Designing a minibinder for a Streptomyces DSBA oxidoreductase

The binder covers a mostly helical patch on a DSBA oxidoreductase from Streptomyces. Glutamates and aspartates make this surface acidic, and among them sit a threonine, an isoleucine and an arginine. All structures and binding outcomes described here are computed predictions, not measurements.

Target sequence: MSEATGRTVVLDVWCDLQCPDCHRAESDLRALRERFGDRLEIRRRHFPLPGHRHAQAAAQAAEEAYAQGRGDAYWTALLERTAELRERGEPVLGEVARATGVDAEEIETALIDGRHLLAVDADQAEGQALGVRGTPSYVIAGQRLDGGASQDGLLERIGEIAQEELDRA

Starting minibinder, 83 residues long: SARKLAMLQQFVAESKVILQQRRAAGLLFDVSSFDDGNNANNEQFIDFLKENFPDMYESPDFDRDVARRMYRIFRRQAKDIQQ

A model of the two together, with the target as the first chain:
């Protein structure tokens, strides 16, 4: 039986914060974290889709929440409200901020001054270069897997790749 | 309002340039004196406005809310540029 070598496997997940499929993917990400613990690093990457009117602003708001040390809570809470974000737009970003202890006025200011735009654009450009065209999309060990509306067995496949990487000596 | 948003957007663009020029000249603000972003009366901020944006400072559109938002912009830009 092979033992872990102390390596960390990285899973990049390209998400659009207006995308309901990204919300559904959160339970799979939680399961992967439970299975692999600190041996798996899950990195959330921005991929605001052009057909989602508020996704760009949502991505910048999430970056501001990370700058305030509450990004994971903000991201998760915002994904629970994708229909509201689609229908009501930017006021939802402030509501989620207040619910998660993020300074909502600083989020509004960050959208005005564009302080996070380059970070969001860099994530999106990297995803495009790796062939990401929709969300959620996963990259692990050089392999890209697309989790769009449905892909049965995706959690198991990602887990297999992660385990294979951890088993390498 | 549209006029106040336009003023804020102009401030974002122009203050960034001025702060970059000040950094290149070694004219740094004491960023440790910046507070939570609600103190639009910060002396360094007010001096910066009077020196570089006198028409905005004297504008009837420059109210308490605009001042607070400009201070948050100034605070973040100064910290980012001087790091």
């Amino acid at each position: 039986m092979s033992e872990a070598t102390g390596r960390t496997v990285v899973l990049d997940v390209w998400c659009d914060l207006q995308c309901p499929d990204c919300h559904r993917a959160e339970s799979d990400l939680r399961a992967l974290r439970e299975r692999f613990g600190d041996r798996l690093e899950i990195r959330r990457r921005h991929f605001p889709l052009p057909g989602h009117r508020h996704a760009q602003a949502a991505a910048q708001a999430a970056e501001e929440a990370y700058a305030q040390g509450r990004g994971d809570a903000y991201w998760t809470a915002l994904l629970e409200r994708t229909a509201e974000l689609r229908e009501r737009g930017e006021p939802v970003l402030g509501e989620v901020a207040r619910a998660t202890g993020v300074d909502a006025e600083e989020i509004e200011t960050a959208l005005i001054d564009g302080r996070h735009l380059l970070a969001v654009d860099a994530d999106q450009a990297e995803g495009q270069a790796l062939g990401v065209r929709g969300t959620p999309s996963y990259v692990i060990a050089g392999q890209r897997l697309d989790g769009g509306a449905s892909q049965d067995g995706l959690l198991e496949r990602i887990g297999e790749i992660a385990q294979e990487e951890l088993d390498r000596a | 309002s549209a006029r106040k948003l336009a003023m804020l957007q102009q401030f974002v663009a122009e203050s960034k340039v001025i702060l970059q020029q000040r950094r290149a000249a070694g004219l740094l603000f004491d960023v440790s004196s910046f507070d939570d972003g609600n103190n639009a009366n910060n002396e360094q901020f007010i001096d910066f406005l009077k020196e570089n944006f006198p028409d905005m400072y004297e504008s009837p559109d420059f109210d308490r809310d605009v001042a607070r938002r400009m201070y948050r912009i100034f605070r973040r830009q100064a910290k980012d540029i001087q790091q």

On the binder's first helix, L5 and L8 rest against target I112, and V12 against target D113. Its fourth helix presents R68, R69, R72, R75 and R76 to the target. Each trial edits the best binder so far, called the incumbent, and is compared with it.

Trial 1 changes R to H at position 69, R to V at position 72 and I to N at position 73, and the binder is predicted to bind worse. In the incumbent, R69 forms a salt bridge with target E108, R72 does so with target D103, E105 and E106, and I73 grazes target T109 and D113. The variant has no reliable placement. Losing positive charge opposite an acidic surface is a likely cause, though the edits cannot be judged separately.

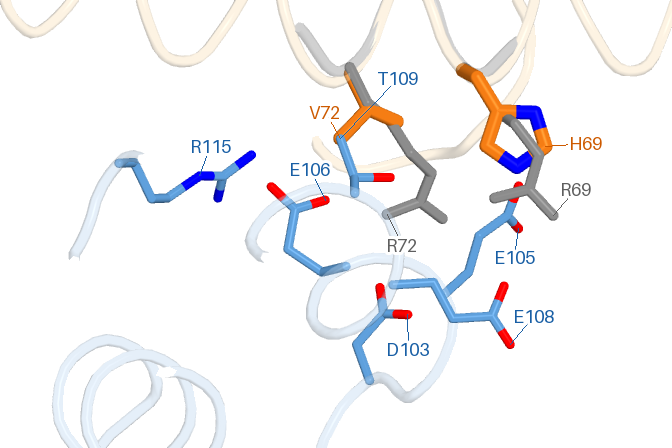
R to H at position 69 and R to V at position 72 are overlaid on the incumbent's pose, with old side chains gray, new ones orange and target D103, E105, E106, E108, T109 and R115 blue. The close-ups each come from a single predicted structure, whose polar contacts are dashed; only those that persist from model to model count as bonds in the text.

Trial 2 changes L to K at position 5, S to D at position 59 and R to K at position 72, and binding is expected to be poorer. The edits replace a leucine touching target I112, a loop serine with no lasting contact, and an arginine among the target's acids. The pose becomes uncertain, and no single edit can be blamed.

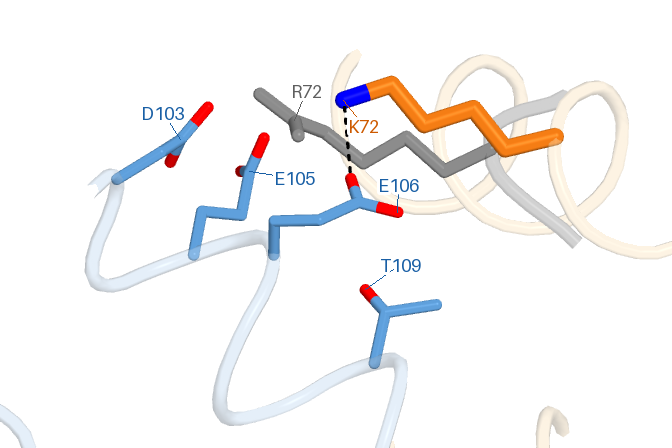
R to K at position 72 is shown with target D103, E105, E106 and T109.

In trial 3, R to L at position 76 makes predicted binding weaker. Binder R76 lies against target R115, bringing like charges together. Leucine removes that repulsion, yet the variant finds no dependable pose, which suggests that a purely hydrophobic side chain suits this spot poorly. The starting design remains the incumbent.

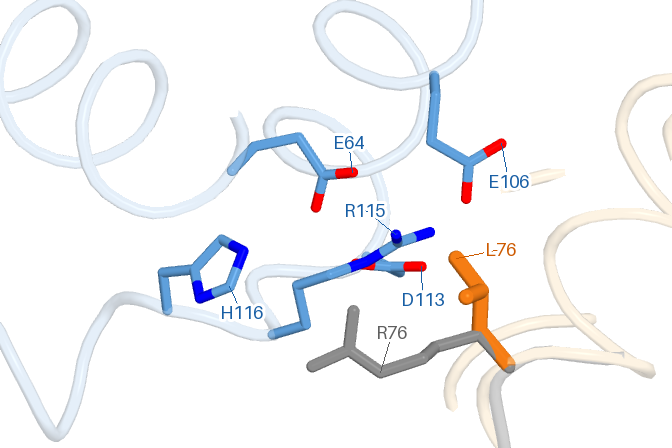
R to L at position 76 is overlaid on the incumbent's pose near target D113, R115 and H116.

With R to H at position 76 in trial 4, predicted affinity rises sharply. Binder H76 still lies against target R115, but the like-charge pairing is gone. Histidine is mostly neutral and, unlike leucine, polar, so it probably relieves the repulsion while remaining compatible with a charged neighbour. This variant becomes the incumbent.

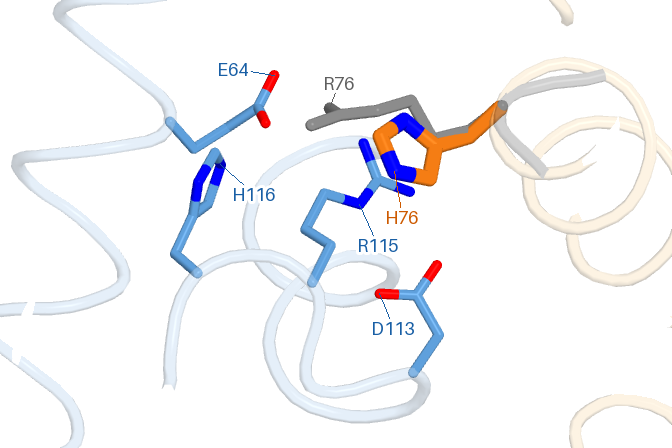
R to H at position 76 is shown with target E64, D113, R115 and H116.

Trial 5 changes V to A at position 12, Q to R at position 20 and N to Y at position 42, and the binder is predicted to bind worse. A12 touches target D113 as valine does, while positions 20, in the first helix, and 42, in a loop, make no lasting contact before or after. The salt bridge between binder R75 and target E106 disappears, which may contribute, but the contacts do not reveal which edit is responsible.

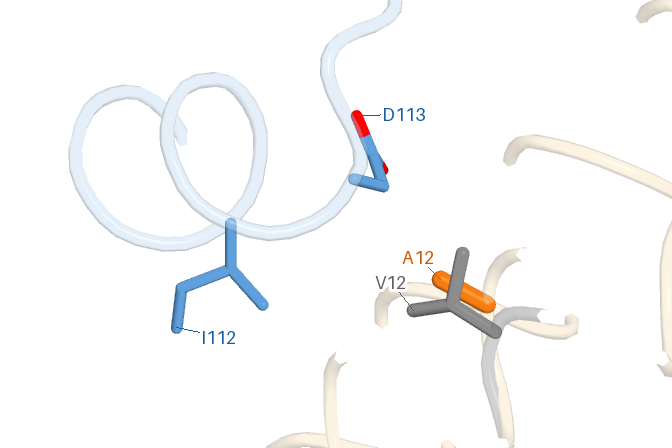
V to A at position 12 is shown with target I112 and D113.

When trial 6 changes L to V at position 5, binding is expected to be much poorer. Binder L5 packs against target I112, whereas valine fails to hold that contact. Being a carbon shorter, it probably cannot reach its hydrophobic partner.

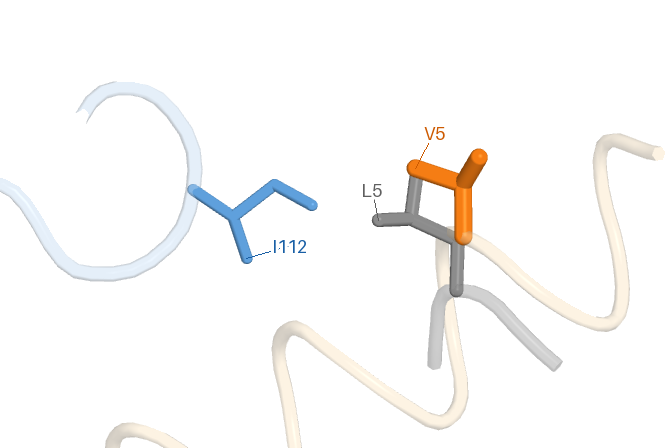
L to V at position 5 is shown with target I112.

In trial 7, R to N at position 72 makes predicted binding much weaker. The incumbent's R72 pairs with target D103, E105 and E106 and lies along target E105 and T109. With asparagine, the binder cannot be placed reliably. This short, neutral side chain presumably lacks both the reach and the charge to engage the acidic cluster.

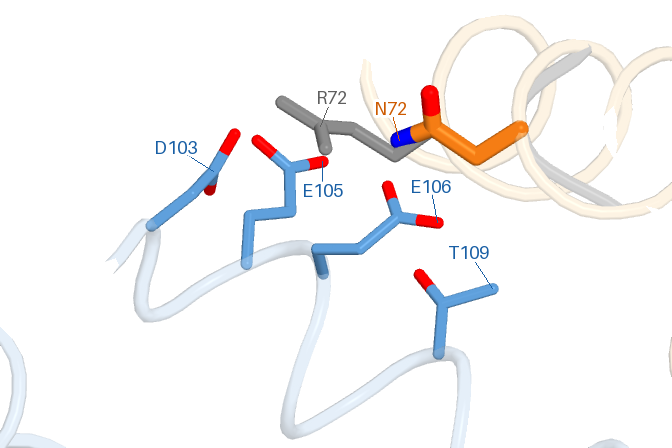
R to N at position 72 is overlaid on the incumbent's pose with target D103, E105, E106 and T109.

With L to R at position 5 in trial 8, predicted affinity falls. Arginine is long enough, yet it too loses the contact with target I112. Taken with valine, this suggests that the position needs hydrophobic character as well as reach.

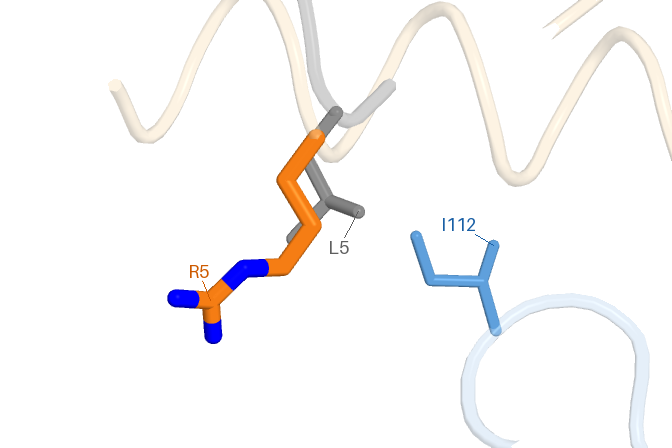
L to R at position 5 is shown with target I112.

With R to K at position 68 in trial 9, the binder is predicted to bind about as well as before. Binder R68 touches target E105 and forms a salt bridge with it, while lysine keeps neither interaction. That bridge therefore seems dispensable. The incumbent stays, with H76 still its only edit.

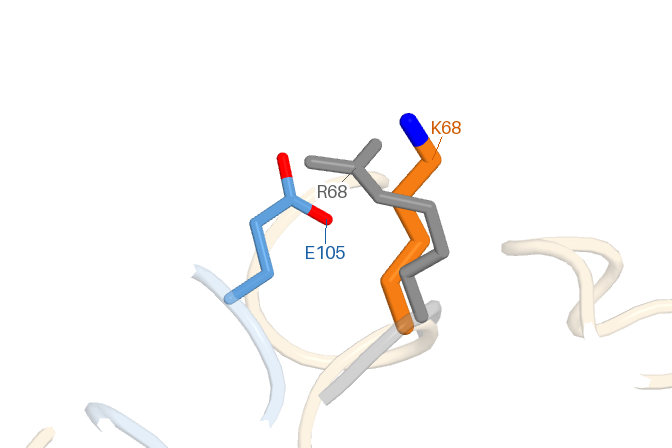
R to K at position 68 is shown with target E105.

When trial 10 changes I to S at position 73, binding is expected to be much poorer. Binder I73 only brushes target T109 and D113, yet serine leaves the pose unresolved. Such light contacts do not explain so large a loss. Isoleucine may shield neighbouring interactions from water or steady the fourth helix.

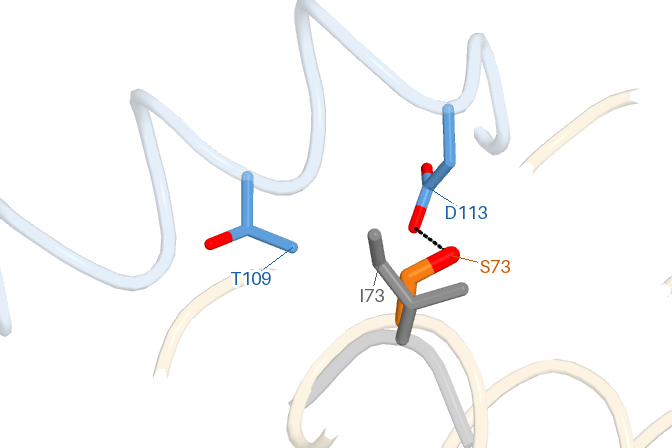
I to S at position 73 is overlaid on the incumbent's pose with target T109 and D113.

In trial 11, V to A at position 12, R to K at position 69 and H to N at position 76 together make predicted binding stronger. A12 keeps the contact with target D113. K69 retains the salt bridge to target E108 and adds packing against target E105 and T109. N76 stays against target R115 and gains a hydrogen bond to it, a natural role for an amide beside arginine. These additions may account for the gain, though none is tested alone. All three edits pass into the new incumbent.

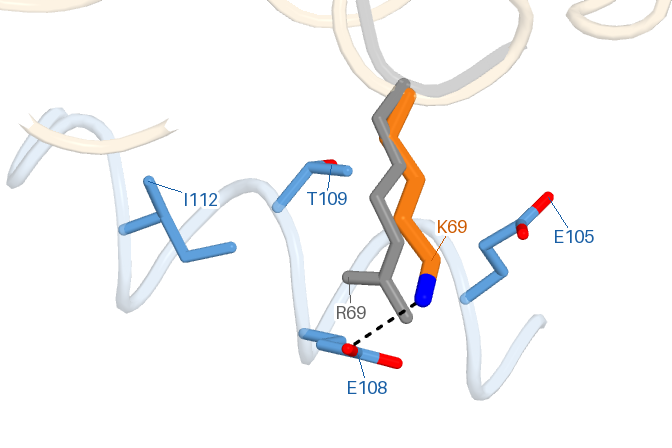
R to K at position 69 is shown with target E105, E108, T109 and I112.

With L to I at position 8 in trial 12, predicted affinity falls steeply. Both side chains touch target I112, so the contacts leave the loss unexplained. Isoleucine branches closer to the backbone, which may spoil the fit or strain the first helix.

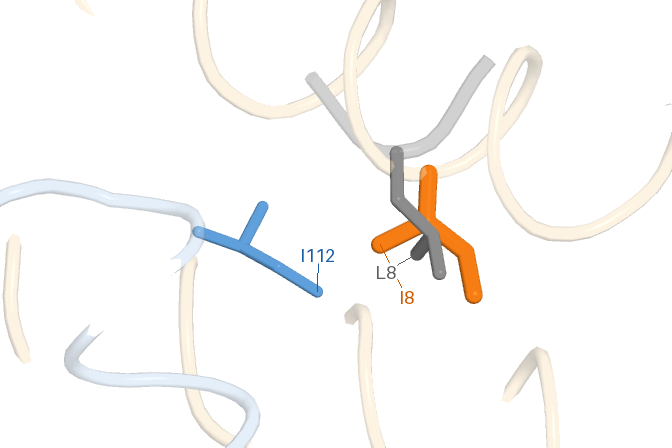
L to I at position 8 is shown with target I112.

With G to P at position 37 in trial 13, the binder is predicted to bind better. This loop glycine has no lasting target contact, and proline only grazes target D103. Meanwhile, binder R68 and K69 stop packing against target E105, and binder R75 loses its salt bridge to target E106. The contacts offer little reason for a gain, but proline may stiffen the loop in a useful shape. The edit is carried forward.

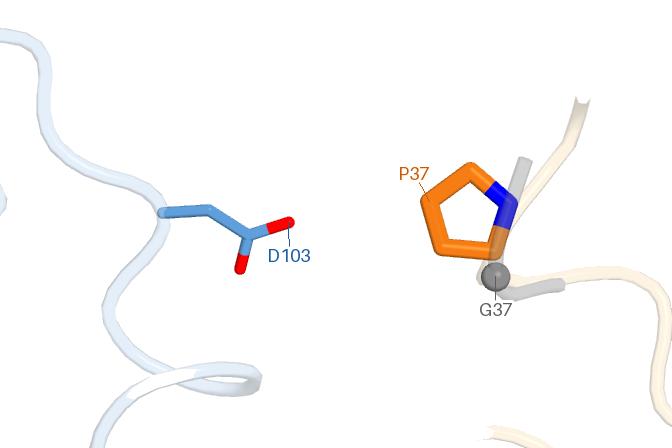
G to P at position 37 is shown with target D103.

When trial 14 changes L to F at position 8, binding is expected to be poorer. Phenylalanine still meets target I112, but its broad ring may fit less snugly than leucine. As with isoleucine, shape appears to matter beyond hydrophobicity.

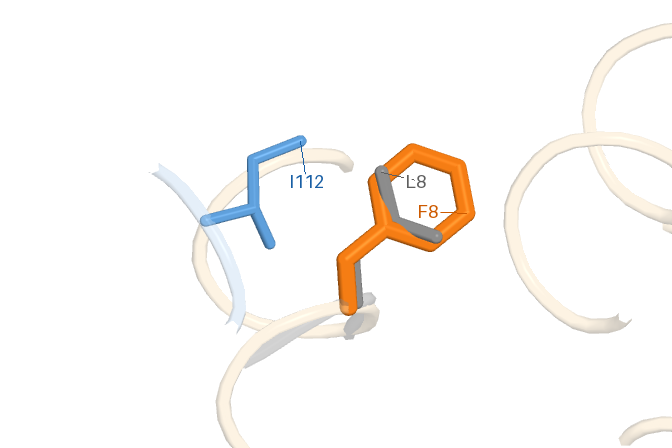
L to F at position 8 is shown with target I112.

In trial 15, I to K at position 73 makes predicted binding much weaker. The incumbent's I73 now packs against target D113. Lysine could in principle pair with that acid, yet no trustworthy pose emerges. Together with serine, this points to a need for hydrophobic bulk here.

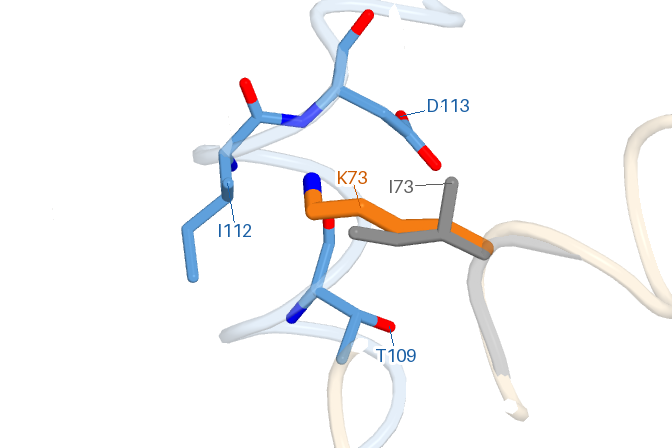
I to K at position 73 is overlaid on the incumbent's pose with target T109, I112 and D113.

The best design overall comes from trial 13. It carries A12, P37, K69 and N76, has a confidently modelled interface, and is predicted to bind far better than the start.

Final sequence: SARKLAMLQQFAAESKVILQQRRAAGLLFDVSSFDDPNNANNEQFIDFLKENFPDMYESPDFDRDVARKMYRIFRNQAKDIQQ

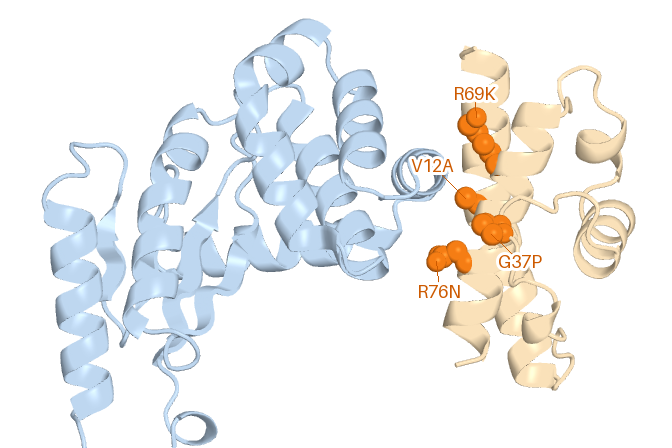
The final complex is shown with the target pale blue, the binder pale orange and the side chains that differ from the start as orange spheres.

Against this target, the predictions favor hydrophobic packing beside well-placed positive charge. On the binder's first helix, they favor leucines at positions 5 and 8 against target I112, and accept alanine at 12 against target D113. On the fourth helix, they favor arginine at 72 for target D103, E105 and E106, isoleucine at 73 beside target D113, and a neutral polar residue at 76 beside target R115. The best design also keeps a positive side chain at 69 for target E108 and has proline in the loop at 37. The predictions argue against a shorter or charged residue at 5, isoleucine or phenylalanine at 8, a short neutral residue at 72, a polar or charged one at 73, and arginine or leucine at 76.